# Side-chain swaps in a minibinder for a bacterial SRPBCC family protein

The target, a bacterial SRPBCC family protein or one domain of it: MGPCYQRDRGGRAMSEVKVSETVAAPAAKVWDVLGDFGGVMKWGGPMMQSCTLEGEGVGAVRRIGLAGALEIAERCEAYDAAKRSLSYTIIGKSPIPIRDYHSTLTVTETGASECRVDWNGRFEPEGVGEEQAQNMVRGIYTGGVAGVRKLLGV

The starting binder, 65 residues long: SLYPSVIADVFALFGTFNNYEDEASYEYLKKVYEKVKANQSKLPPFAQEFIDILEKLLKEYEASQ

Binder helix 1 lies along the target's helix from Q132 to G147 and reaches its loop residues P46, M47, I96 and P97. Binder helix 3 also meets target P46 and M47, along with Q49 and the stretch from A67 to L70.

All structures and outcomes here are computed, and none has been checked by experiment. Each trial starts from the current lead, the best design so far, and is compared with it.

## Trial 1

What is the verdict on F to T at position 14 with I to Y at position 53: a help, a hindrance or neither for binding?

Prediction: A large hindrance. Binder F14 rests against target M47, M48 and I140, whereas threonine only grazes the surface. Binder Y53 keeps target P46 and adds M47. Lost hydrophobic contact at position 14 may be responsible, but neither swap is tested alone.

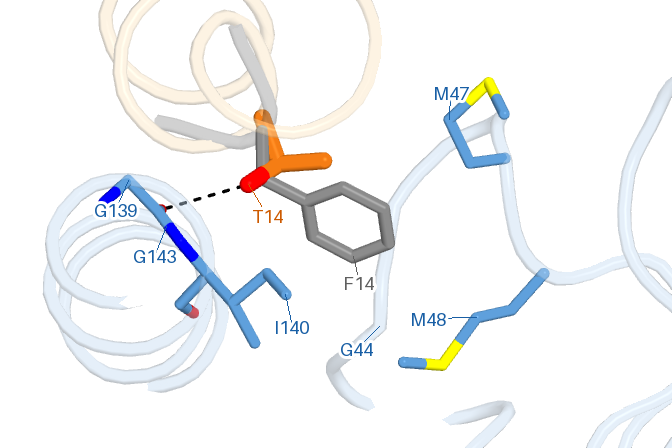
F to T at position 14, with the old side chain gray, the new one orange, and target residues including M47, M48 and I140 blue. Dashes in these pictures mark polar contacts in a single prediction; only those that persist from model to model count as bonds in the text.

## Trial 2

Does I to Y at position 7, together with F to Y at position 46, raise binding?

Prediction: It doesn't; it lowers it sharply. Binder position 7 leaves target I96 and P97 for L70, while position 46 keeps target G68 and L70. The changed contacts point toward position 7 as the likelier cause.

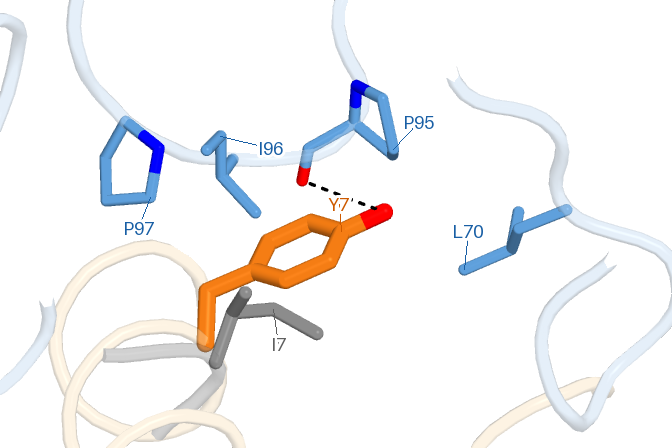
I to Y at position 7, near target L70, I96 and P97.

## Trial 3

With A to D at position 12 and N to Y at position 18, would the binder hold the target more firmly?

Prediction: No, less firmly. Binder D12 leans on target N135, which alanine only brushed. Binder Y18 reaches target G44 and G45 but gives up the hydrogen bond to the G143 backbone. Binder V10 and F11 both lose target M47, so the new contacts may come at the expense of hydrophobic packing.

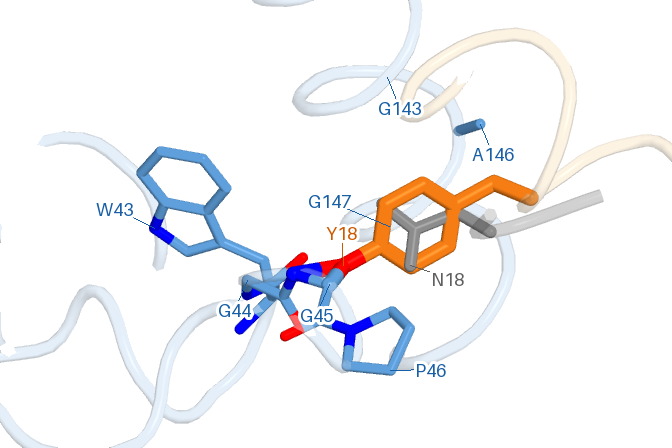
N to Y at position 18, near target G44, G45, G143 and A146.

## Trial 4

Does A to L at position 12 weaken or strengthen association with the target?

Prediction: It weakens it. Leucine makes fuller contact with target N135 and M136, but binder I7 loses target I96 and P97, and binder V10 loses target M47. Extra bulk here probably shifts the helix away from its other partners.

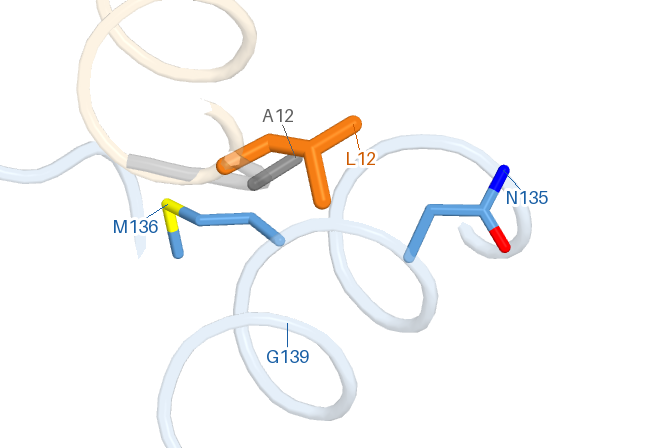
A to L at position 12, beside target N135, M136 and G139.

## Trial 5

Is I to Y at position 7, on its own, a help, a hindrance or neither?

Prediction: A major hindrance. Isoleucine sits against target I96 and P97, while tyrosine finds no lasting partner. Binder D9 also loses its hydrogen bond to target Q132. The larger ring seems a poor fit, and this swap could account for the result of trial 2.

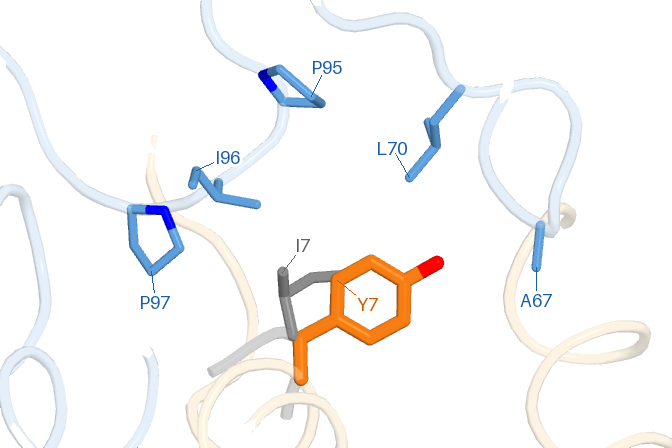
I to Y at position 7, with target A67, L70, I96 and P97.

## Trial 6

Does F to V at position 11 raise binding?

Prediction: No, it lowers it greatly. Binder F11 spans a hydrophobic pocket formed by target M47, L66, I96, M136 and I140. Valine reaches only M136 and I140. Being hydrophobic is apparently not enough without the length to bridge the pocket.

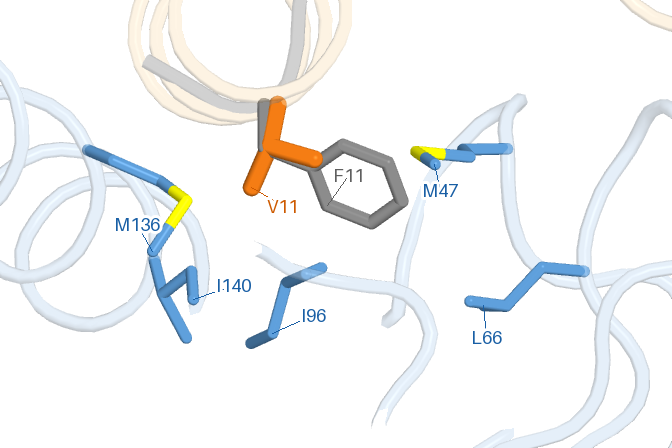
F to V at position 11, among target M47, L66, I96, M136 and I140.

## Trial 7

Given F to Q at position 11 and F to W at position 50, would the binder grip more firmly?

Prediction: No, far less firmly. In the current lead, F11 fills the hydrophobic pocket and F50 lies against target M47 and A67. The variant cannot be placed reliably, so its contacts are unknown. A polar amide would plausibly suit the pocket badly, though the bulkier tryptophan may contribute.

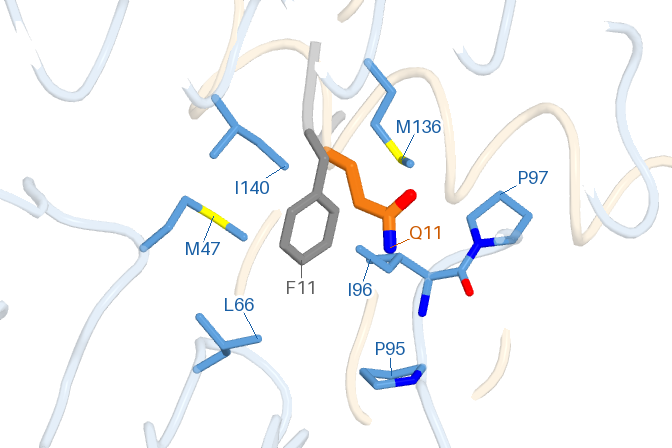
F to Q at position 11, laid onto the current lead's pose near target M47, L66 and I140.

## Trial 8

Does pairing F to I at position 11 with E to R at position 49 weaken or strengthen the association?

Prediction: It weakens it severely. The swaps remove the binder's ring from the pocket and replace a glutamate that hydrogen-bonds to target Q49 and the G68 backbone. No dependable arrangement of the complex emerges. The result is consistent with a need for F11, but arginine's share is unknown.

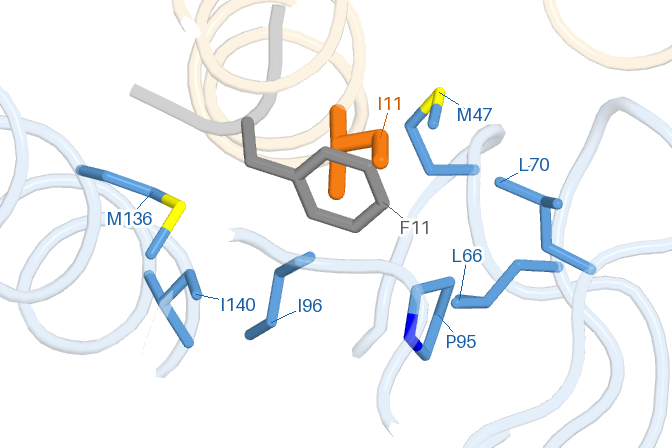
F to I at position 11, overlaid on the current lead's pose near target M47, I96 and M136.

## Trial 9

Would A to M at position 8 help binding, hinder it or do neither?

Prediction: Hinder it. Methionine keeps alanine's partners, target Q132 and M136, and adds P97, V128 and A133. However, binder P4 loses target P97 and G127, and binder S5 loses a hydrogen bond to target Q132. The long side chain may crowd out the beginning of the helix. The starting design remains the current lead.

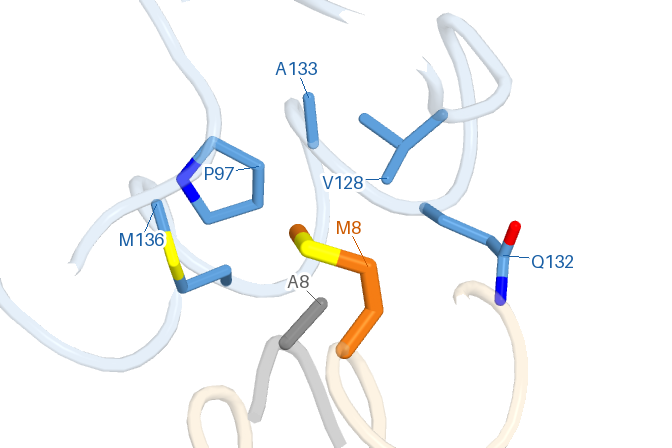
A to M at position 8, near target P97, V128, Q132 and M136.

## Trial 10

Does binding rise with F to E at position 46?

Prediction: It does, by a wide margin. Phenylalanine touches target G68 and L70; glutamate touches G68 and A69. Binder I7 now reaches target L70, and binder F50 gains target G68. A flexible polar side chain may suit this edge of the site and let its neighbours settle closer. This variant becomes the current lead.

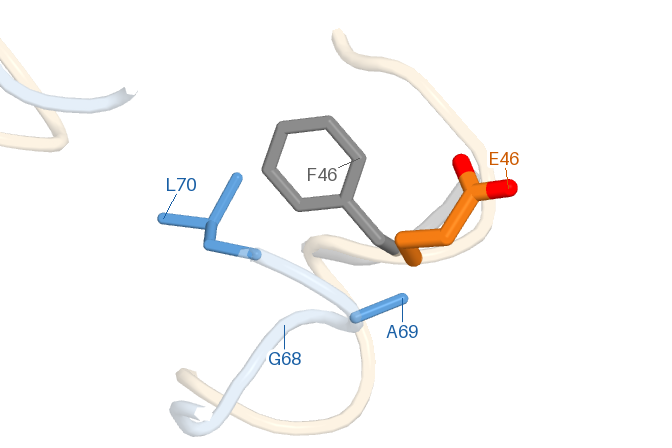
F to E at position 46, beside target G68, A69 and L70.

## Trial 11

With P to L at position 4 and L to A at position 13, would the binder hold on more firmly?

Prediction: Yes, more firmly. Binder L4 settles against target P97, which proline only skims in the current lead. Binder S1 gains a backbone hydrogen bond with target G127, and binder N18 bonds to target K150. Position 13 has no lasting contact before or after, making position 4 the likelier, though unproven, contributor. Both swaps are carried forward.

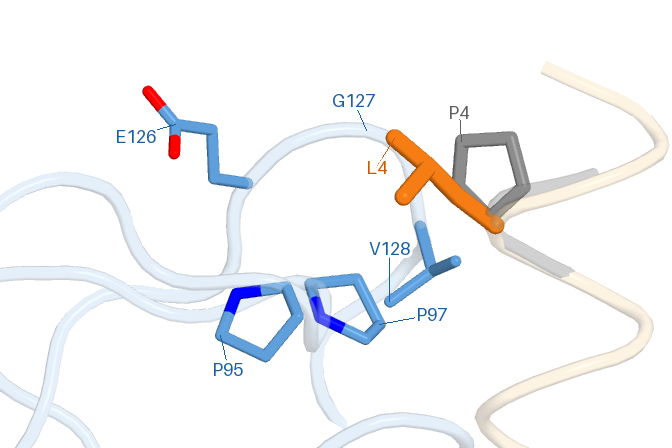
P to L at position 4, near target P97, G127 and V128.

## Trial 12

Do A to G at position 12 and G to N at position 15 weaken or strengthen the association?

Prediction: They weaken it greatly. Binder G12 retains little of alanine's contact with target N135, while binder N15 presses on target G139, which glycine only grazed. Hydrogen bonds from binder N18 and N19 to target G143 and R149, respectively, disappear. Asparagine may wedge the helices apart, and glycine at position 12 may loosen the binder's helix.

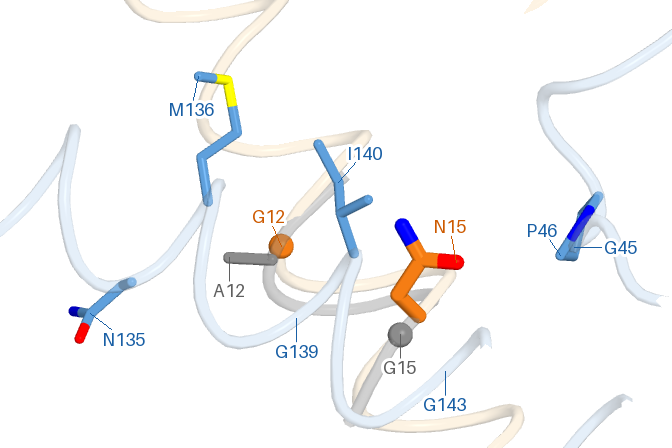
G to N at position 15 and A to G at position 12, facing target N135, G139 and G143.

## Trial 13

What is the verdict on D to H at position 9 with E to F at position 46: help, hindrance or neither?

Prediction: A hindrance. Binder H9 preserves the hydrogen bond to target Q132, while binder F46 keeps target G68 but loses A69. Given trial 10, the return of phenylalanine is the probable cause.

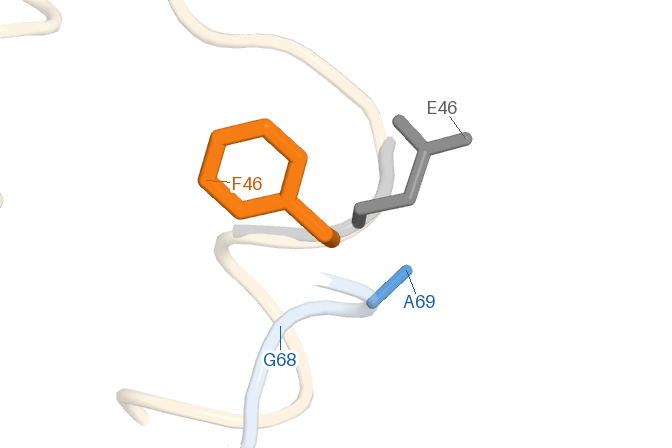
E to F at position 46, beside target G68 and A69.

## Trial 14

Does E to D at position 49 raise binding?

Prediction: It doesn't; binding is about flat. The shorter aspartate loses the hydrogen bond to target Q49 but still touches A67 and bonds to the G68 backbone. That suggests the Q49 bond is dispensable. The current lead keeps E49.

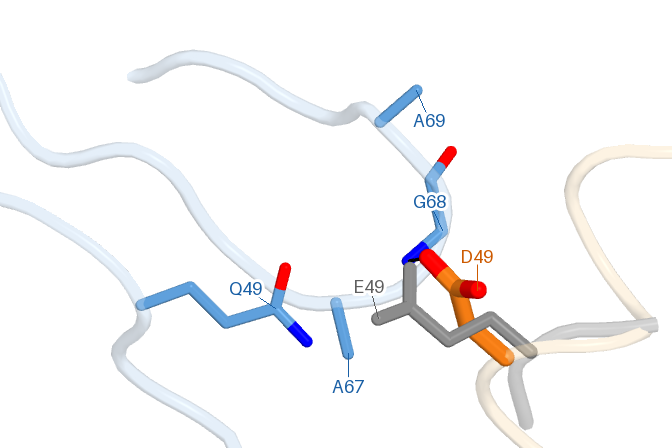
E to D at position 49, near target Q49, A67 and G68.

## Trial 15

Would A to P at position 8 and F to Y at position 50 give a firmer hold?

Prediction: No, a looser one. Each keeps its old partners, with binder P8 adding target P97 and binder Y50 adding a hydrogen bond to the target's A67 backbone. Yet binder S1, L4 and S5 lose interactions with target G127, P97 and Q132, respectively. Proline, which lacks a backbone hydrogen-bond donor, may distort the helix, although its effect is not isolated.

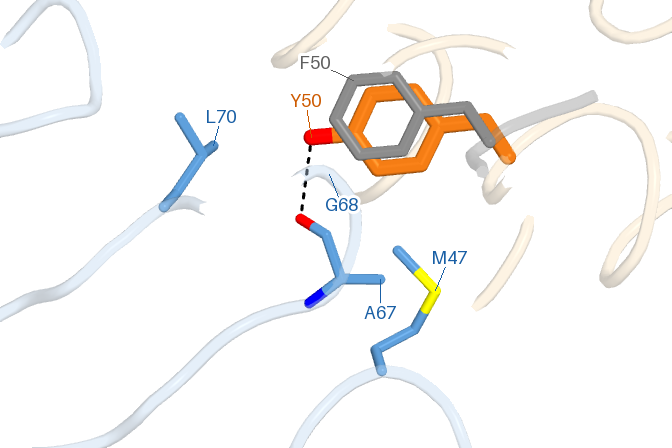
F to Y at position 50, near target M47, A67 and G68.

## Trial 16

Does F to V at position 14, combined with N to Q at position 18, weaken or strengthen the association?

Prediction: It strengthens it. Binder V14 keeps phenylalanine's contacts with target P46 and M47. Binder Q18 trades hydrogen bonds to target G143 and K150 for packing against P46 and G143. Binder N19 gains a hydrogen bond to target E21, while the binder's own E21 loses a salt bridge to target K150. These mixed changes do not clearly explain the gain. Both swaps join the current lead.

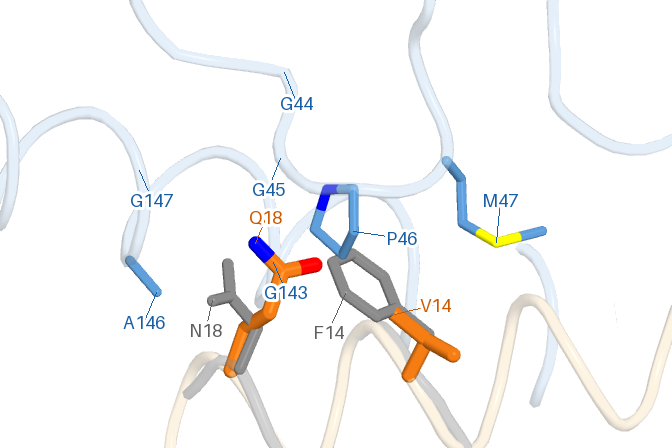
N to Q at position 18 and F to V at position 14, near target P46, M47 and G143.

## Trial 17

Are S to T at position 5 and E to Q at position 46 a help, a hindrance or neither?

Prediction: Neither, really. Binder T5 loses serine's hydrogen bonds to target Q132, while binder Q46 keeps target G68 and A69. Unless the swaps offset each other, position 46 seems not to need a negative charge. Neither is kept.

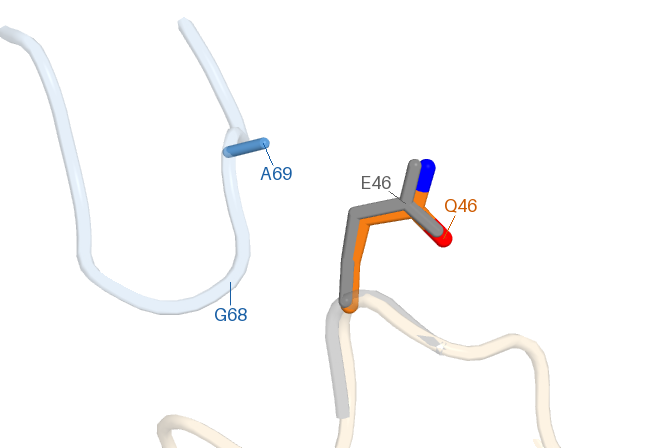
E to Q at position 46, beside target G68 and A69.

## Trial 18

Does N to I at position 19 raise binding?

Prediction: No, it stays about level. Asparagine's hydrogen bonds to target E21 and R149 give way to packing against target E21, V145 and A146, with T142 contact retained. One kind of interaction appears to compensate for the other, and the current lead keeps N19.

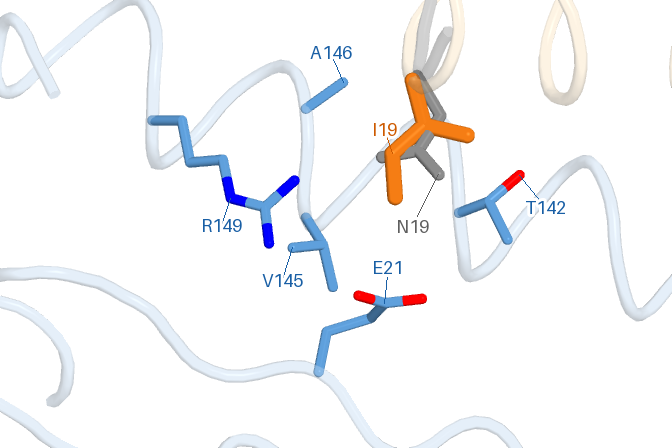
N to I at position 19, near target E21, T142, A146 and R149.

## What does this target want from a binder?

The best design overall comes from trial 16: SLYLSVIADVFAAVGTFQNYEDEASYEYLKKVYEKVKANQSKLPPEAQEFIDILEKLLKEYEASQ

It differs from the start in carrying L4, A13, V14, Q18 and E46. It is predicted to bind far better, and its interface is modelled with confidence.

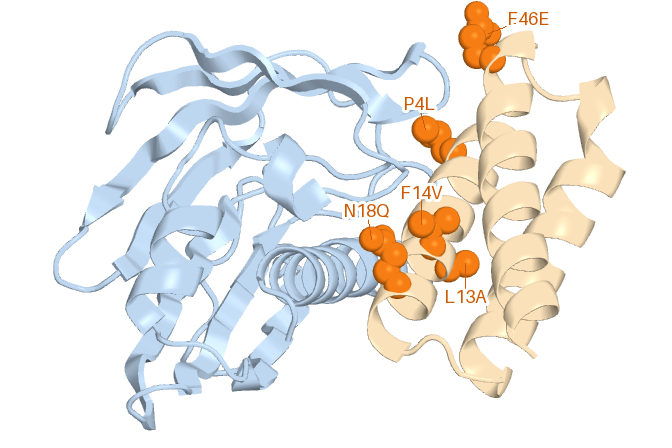
The final complex, with the target pale blue, the binder pale orange and side chains that differ from the start as orange spheres.

The predictions favor a hydrophobic face on binder helix 1, with phenylalanine at position 11 bridging target M47, L66 and I140, and isoleucine at position 7 against target L70 and I96. Where the binder runs close to the target's helix, they favor small residues: alanine at positions 8 and 12 and, less certainly, glycine at 15. Binder L4 with A13, and V14 with Q18, are favored as pairs.

On binder helix 3, position 46 does better with a polar side chain, glutamate or probably glutamine, beside target G68 and A69. Either acidic residue serves at binder position 49, while binder F50 and I53 cover target M47. Binder position 19 accepts asparagine or isoleucine.

The predictions argue against shrinking binder position 11, placing tyrosine at 7 or restoring phenylalanine at 46. They also disfavor enlarging positions 8 and 12, where added local contact comes with losses elsewhere along the helix.